Mutations in a minibinder against a CpXC domain-containing protein

The target is a CpXC domain-containing protein from a Chloroflexota bacterium.

Target sequence: MRRESTRVVCGFGHQFETSVYRSANVTRAPELRQAIVSGQFNLTICPVCANESYADVPFLYHDTETSLRVWVYPDRNRHAREEILAKIRRAAVIVNTVLPTDRSGPELIFGLDELRDLIA

Starting binder sequence: MIEKLMKELKRLAKQAEKKAEKKGGENFEDVADEFYETTVESIESGESDEELIKKLIKVLEEYLKQ

The two are predicted to dock like this:
Amino acid sequence: MRRESTRVVCGFGHQFETSVYRSANVTRAPELRQAIVSGQFNLTICPVCANESYADVPFLYHDTETSLRVWVYPDRNRHAREEILAKIRRAAVIVNTVLPTDRSGPELIFGLDELRDLIA
Amino acid sequence: MIEKLMKELKRLAKQAEKKAEKKGGENFEDVADEFYETTVESIESGESDEELIKKLIKVLEEYLKQ
Repeated sequence: MRRESTRVVCGFGHQFETSVYRSANVTRAPELRQAIVSGQFNLTICPVCANESYADVPFLYHDTETSLRVWVYPDRNRHAREEILAKIRRAAVIVNTVLPTDRSGPELIFGLDELRDLIA
Repeated sequence: MIEKLMKELKRLAKQAEKKAEKKGGENFEDVADEFYETTVESIESGESDEELIKKLIKVLEEYLKQ
């Protein structure tokens, strides 16, 4: 898994680029599961004000041992749940040509609190 | 056009699986991670299915060159 550069806005409005994971394969990288549980996953520090915060960007959590794949979106996107899920389902058709399907279809949640509850 | 691209994706996927099997699965997990990362970005960028398929084809082509 690799980190990707993305643009974020801190709590005081400063924009900066930071590196984030867009996919967390916790089977290959168990440290990412621990980071999610402990609040250290995709954590950023604003270079202007030193504010520490979660880089609130969409990512895929997956565990290949249990065939669990969960799309994690920012809580602010909750109002668009059905639109996002439709996009995910369309993309899943393409991806599942090569990679195995989820056991129950795509699962979409909002925010790290929901993810921590799910994997606990 | 999408049908042709999906056919190509399936063809390359089969070649990539055969290559990974010969090497004991080496680096194929990287292909899977790349697929998911590419897909997250594609959805967020509002890309078409055609654009996504083309990017996934390139991921497989790069793997097969190694």

All structures and effects are computed rather than measured, with each effect inferred by comparing predicted interfaces.

The mutant M6->L/L9->D/D30->N is predicted to bind worse than the starting sequence. In the binder's first helix, M6 lies against target I94 and T97, whereas leucine only grazes T97 and V98. D9 still meets target V98, but sets a carboxylate against a nonpolar side chain. In the second helix, N30 reduces a salt bridge with target R28 to a hydrogen bond. Any of these could contribute.

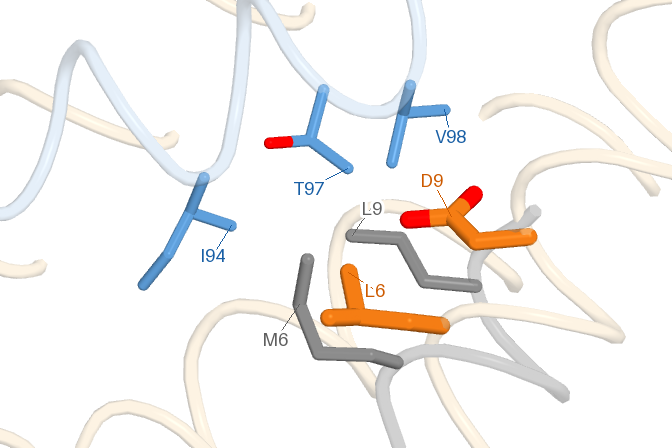
M6->L and L9->D beside target I94, T97 and V98, with old side chains in gray, new ones in orange and target residues in blue. Only one of the repeated predictions is pictured each time, with dashes for its possible hydrogen bonds; the text counts only contacts that most of the models share.

K10->R leaves predicted affinity essentially unchanged. The lysine rests against target T97, and arginine keeps the charge while making only marginal contact. This contact appears to matter little, and the parent sequence is retained.

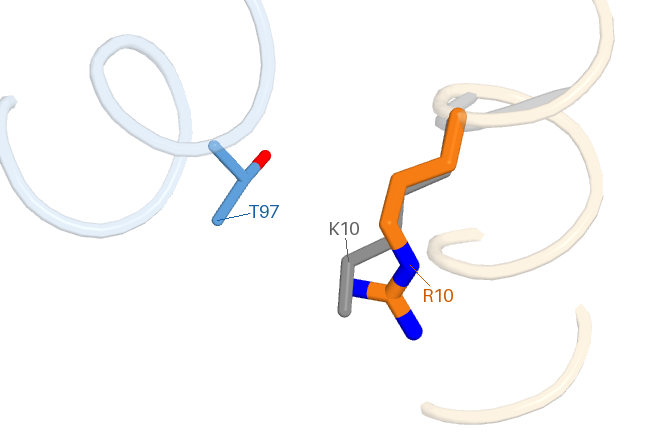
K10->R beside target T97.

L9->K/E37->K/L52->Y is a far poorer predicted binder. Binder E37 forms a salt bridge with target R2 and a hydrogen bond to its backbone, but sits near the like-charged E4. Lysine reverses this arrangement, pairing with E4 while facing R2. K9 adds hydrogen bonds to target T97 and the I94 backbone, and Y52, in the third helix, reaches target I94 as well as A91. The new contacts evidently do not compensate, perhaps because a charge and a bulky ring now border the nonpolar face of the target helix.

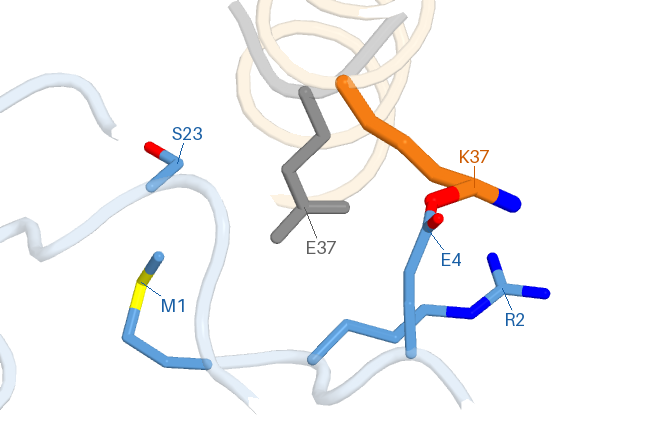
E37->K among target M1, R2, E4 and S23.

Predicted affinity is lower for D33->I/E34->T. Binder D33 touches target M1, hydrogen-bonds to N25 and forms a salt bridge with R28, whereas isoleucine merely lies against N25. T34 gives up the salt bridge from E34 to target R2 and finds no lasting partner. Removing both acids from this arginine-rich edge is a plausible cause, although their shares cannot be separated.

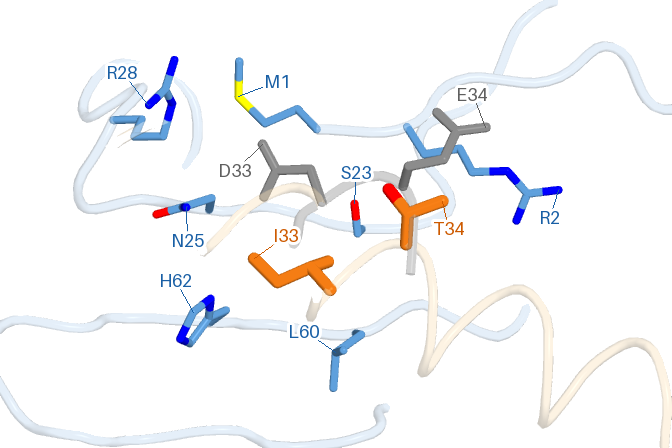
D33->I and E34->T with target M1, R2, S23, N25, R28 and H62.

E34->Y/V40->D is computed to be strongly unfavorable. Y34 lies along target R2 without the former charge pairing. Binder V40 occupies a site formed by target R22, P58 and W71, and aspartate gains a salt bridge with R22 but loses P58. Neighboring binder T39 also loses W71. The cost of placing a carboxylate against the tryptophan probably outweighs the new ion pair.

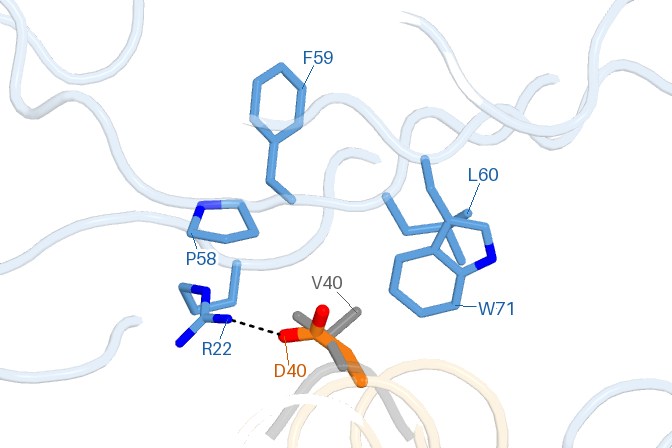
V40->D among target R22, P58, F59, L60 and W71.

The mutant A13->K/T39->V/L52->R ranks far worse. K13 still touches target V98, and V39 retains the threonine's contacts with target W71 and V95. R52 leaves target A91 for I94. The contacts change too little to explain so large a drop, although long, charged side chains are likely a poor match for these nonpolar partners.

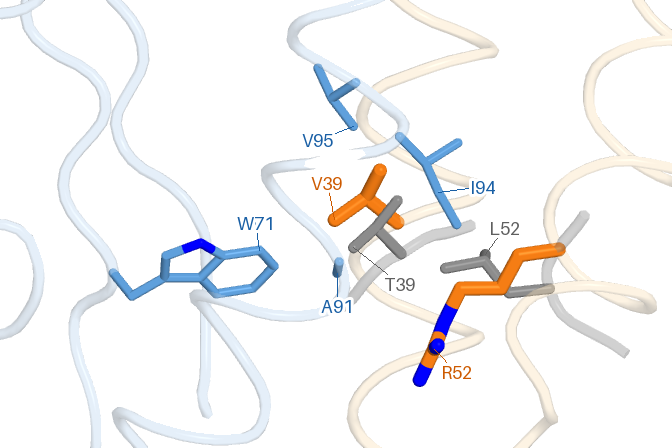
T39->V and L52->R with target W71, A91, I94 and V95.

E29->Y alone lowers predicted affinity. Either residue lies against target R28 and hydrogen-bonds to it through the backbone, so the contacts do not account for the result. One possibility is that the glutamate's negative charge helps attract the arginine.

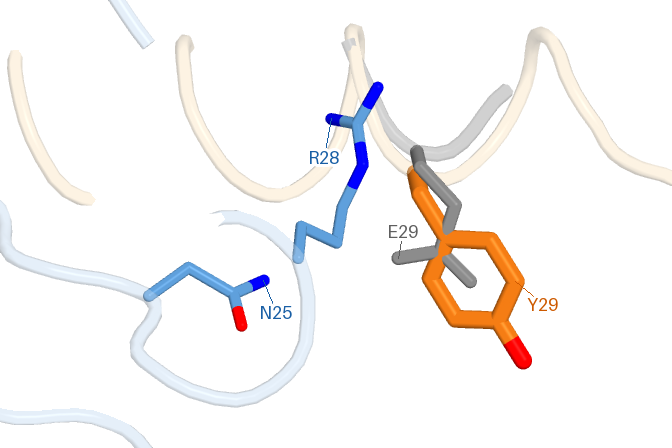
E29->Y beside target N25 and R28.

K10->L/L56->V is predicted to bind much worse. L10 keeps the contact with target T97. In the binder's third helix, L56 lightly brushes target I94 and V95, while the shorter valine brushes I94 and V98, and binder T39 loses V95. These shifts are modest for such an effect. Valine, which is less suited to helices, may alter how the bundle presents its nonpolar face, but the mutations are not tested separately.

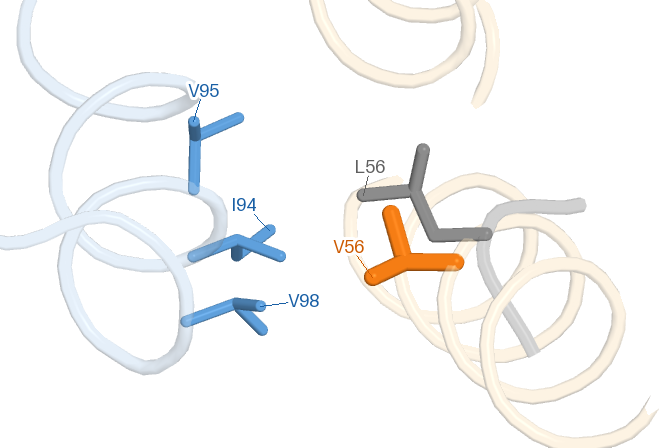
L56->V near target I94, V95 and V98.

With E41->K, predicted affinity is higher. Binder E41, in the second helix, sits against target E4, placing like charges together. Lysine converts this repulsion into a salt bridge and also lies along target R22. Binder V40 gains a contact with target F59, although binder E37 loses its hydrogen bond to the R2 backbone. Charge complementarity is the likely explanation, and this mutant becomes the parent sequence.

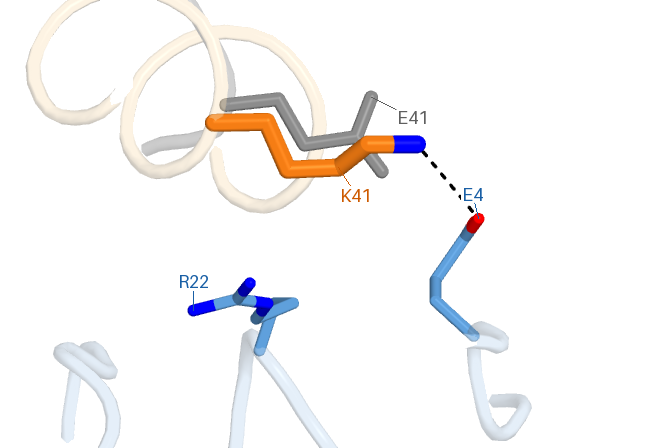
E41->K with target E4 and R22.

E34->Q/Y36->I/I43->V ranks worse than the new parent sequence. Q34 loses the salt bridge to target R2. Binder Y36 spans target L60, H62, R69 and L99 and hydrogen-bonds to R69, whereas isoleucine keeps only L60 and H62. V43 retains target W71 but no longer reaches K87, I88 or A91. Each mutation removes contacts, so none can be singled out.

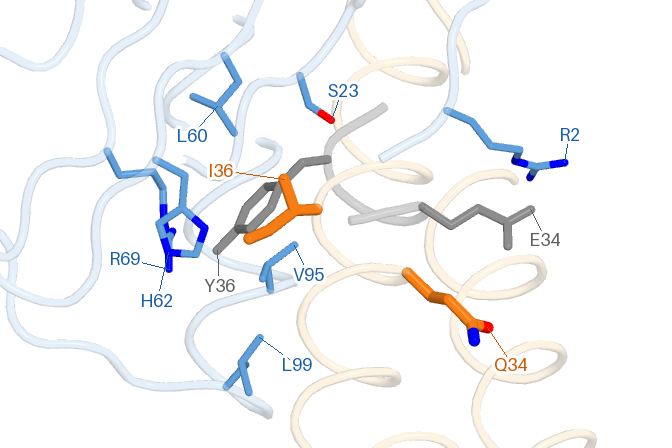
Y36->I and E34->Q with target R2, L60, H62, R69, V95 and L99.

I2->V/F35->I/E37->A is a better predicted binder. Binder position 2 has no persistent target contact in either form, and I35 meets target V98 and L99 as the phenylalanine does. A37 only skims target E4, R22 and S23, but removes the remaining carboxylate beside E4. Nearby contacts rearrange: binder F28 reaches target L99, while binder D33 loses its bonds to target N25 and R28. Relief of repulsion may contribute, although no mutation is isolated. All three enter the parent sequence.

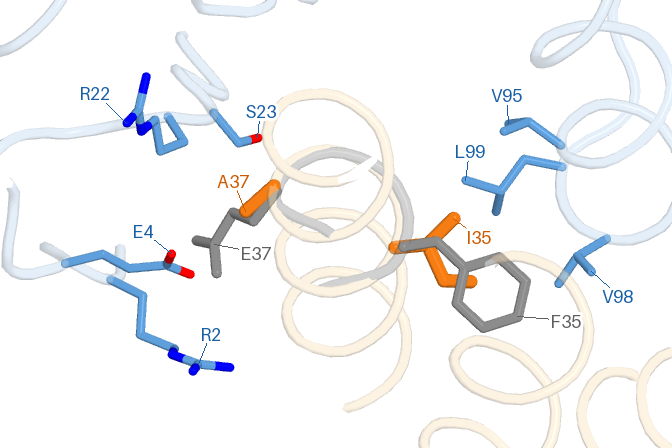
E37->A and F35->I with target R2, E4, R22, S23, V98 and L99.

Predicted affinity is far lower for D30->E/A32->F/D33->N. E30 keeps the charge of D30 but fails to maintain its salt bridge with target R28, suggesting that geometry matters here. F32 puts a large ring against target L99, which alanine already reaches. N33 exchanges hydrogen bonds to target S23 and H62 for one to N25. Weaker charge pairing and crowding near L99 are both plausible causes.

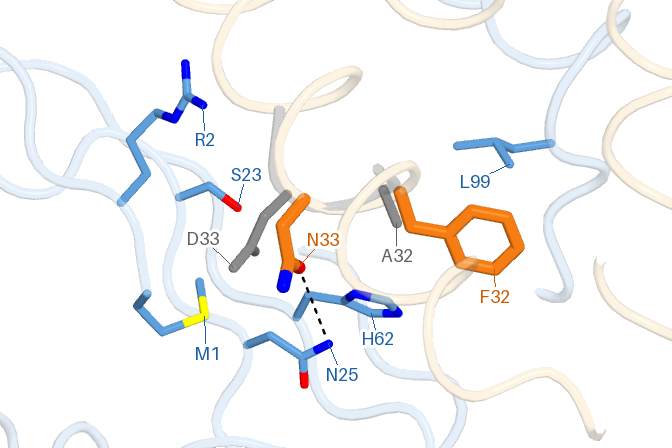
D33->N and A32->F with target M1, S23, N25, H62 and L99.

L9->I/Y36->F/L52->K is computed to be unfavorable. I9 keeps target V98 but loses T97. F36 preserves the tyrosine's packing but lacks the hydroxyl that bonds to target R69. K52 retains target I94 and loses A91, as arginine does at this position. Every replacement of L52 so far belongs to a poorer predicted binder, though always alongside other mutations.

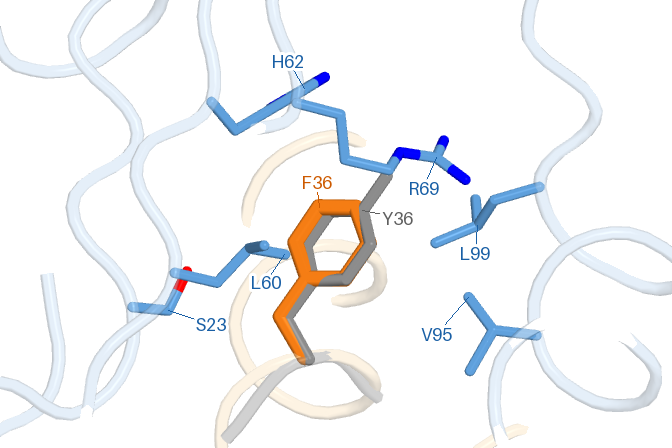
Y36->F among target S23, L60, H62, R69, V95 and L99.

The mutant E34->D ranks about level with the parent sequence, which is kept. The shorter acid loses the salt bridge to target R2 and has no stable contact. That bridge therefore seems dispensable here, which weakens it as an explanation for the earlier declines involving position 34.

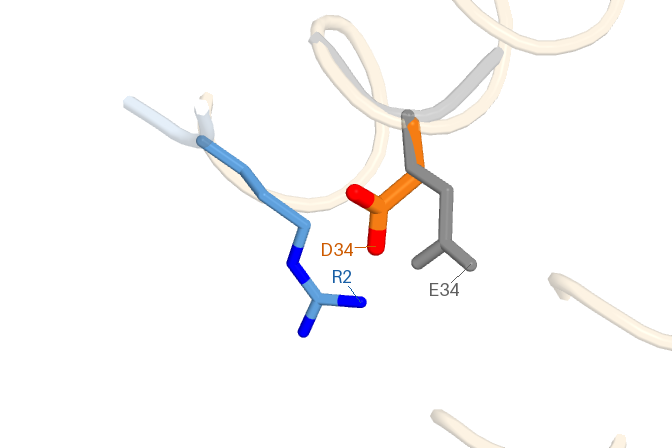
E34->D beside target R2.

Y36->I/I43->V is predicted to bind better. I36 gives up target R69 and V95, keeps L60, H62 and L99, and gains S23. V43 again touches only target W71. Elsewhere, binder D33 recovers its salt bridge with target R28, and binder E29 regains its backbone hydrogen bond to that residue. The smaller side chains may let the second helix settle more favorably. The same pair ranks worse when combined with E34->Q before I2->V/F35->I/E37->A is introduced, so its effect appears to depend on the surrounding sequence. Both mutations join the parent sequence.

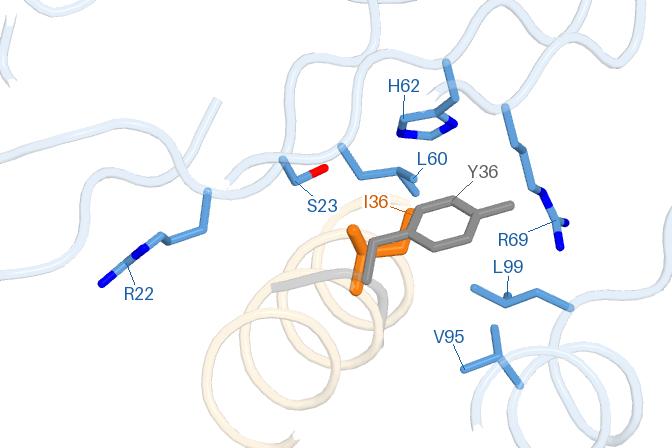
Y36->I among target S23, L60, H62, R69, V95 and L99.

D33->E/E34->Q/I53->A has little effect on predicted affinity and is not adopted. E33 keeps target M1 and S23 and trades the R28 salt bridge for a hydrogen bond to N25. Q34 lies along target R2 without an ion pair, and A53 almost loses contact with target I94. These positions seem tolerant, unless gains and losses cancel. Tolerance of Q34 also suggests that the background, rather than glutamine alone, underlies the differing outcomes of Y36->I/I43->V.

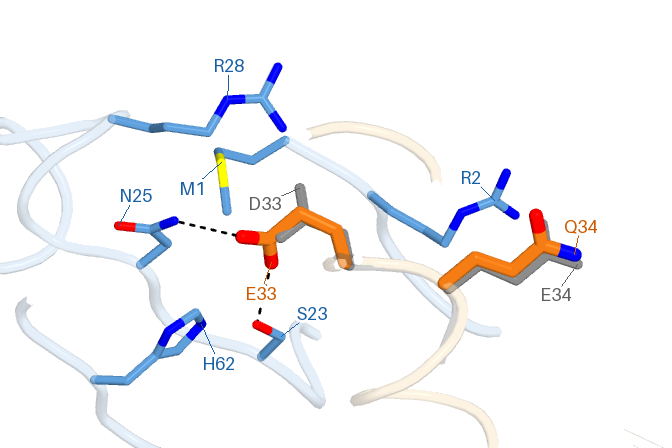
D33->E and E34->Q with target M1, R2, S23, N25, R28 and H62.

The best design carries I2->V/F35->I/Y36->I/E37->A/E41->K/I43->V and is predicted to bind far better than the starting sequence, with a confidently modelled interface.

Final binder sequence: MVEKLMKELKRLAKQAEKKAEKKGGENFEDVADEIIATTVKSVESGESDEELIKKLIKVLEEYLKQ

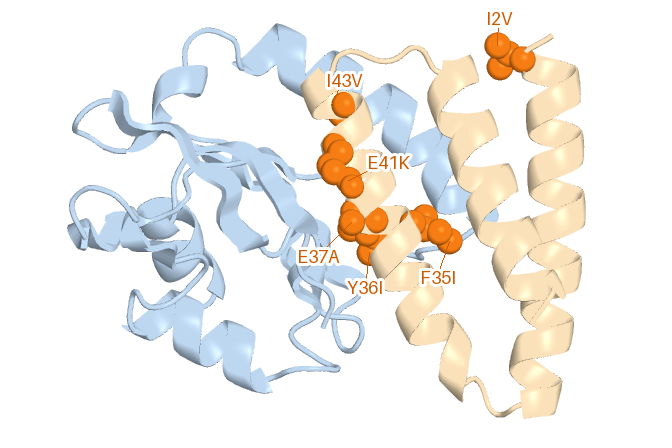
The final complex, with the target in pale blue, the binder in pale orange and side chains that differ from the start as orange spheres.

The predictions favor a binder that covers the target's nonpolar surface with aliphatic side chains and matches the charges around it. Binder M6, L9, A13, I35 and L52 cover the target helix from A91 to V98, and A32 meets the adjacent L99. In the second helix, I36 lies against target L60 and H62, while T39, V40 and V43 gather around target W71. The smaller residues at positions 36 and 43 are favored as a pair in the background containing I35 and A37.

Near target E4, the predictions favor lysine at binder position 41, the only gain traced to a single mutation, accompanied by alanine at 37. Near target R28, they favor the acids E29 and D30, with aspartate or glutamate at 33. Binder E44 and D49 also pair with target R22 and R90, but are not varied. Binder position 34 accepts aspartate or glutamine in the later designs.

The predictions disfavor glutamate at binder position 41 and tyrosine at 29. On the weaker evidence of combined mutations, they also argue against charges at 9, 13, 40 and 52, lysine at 37, large rings at 32 and 52, and valine at 56. A new salt bridge or hydrogen bond does not by itself ensure higher predicted affinity, particularly when it brings a charge onto the nonpolar surface.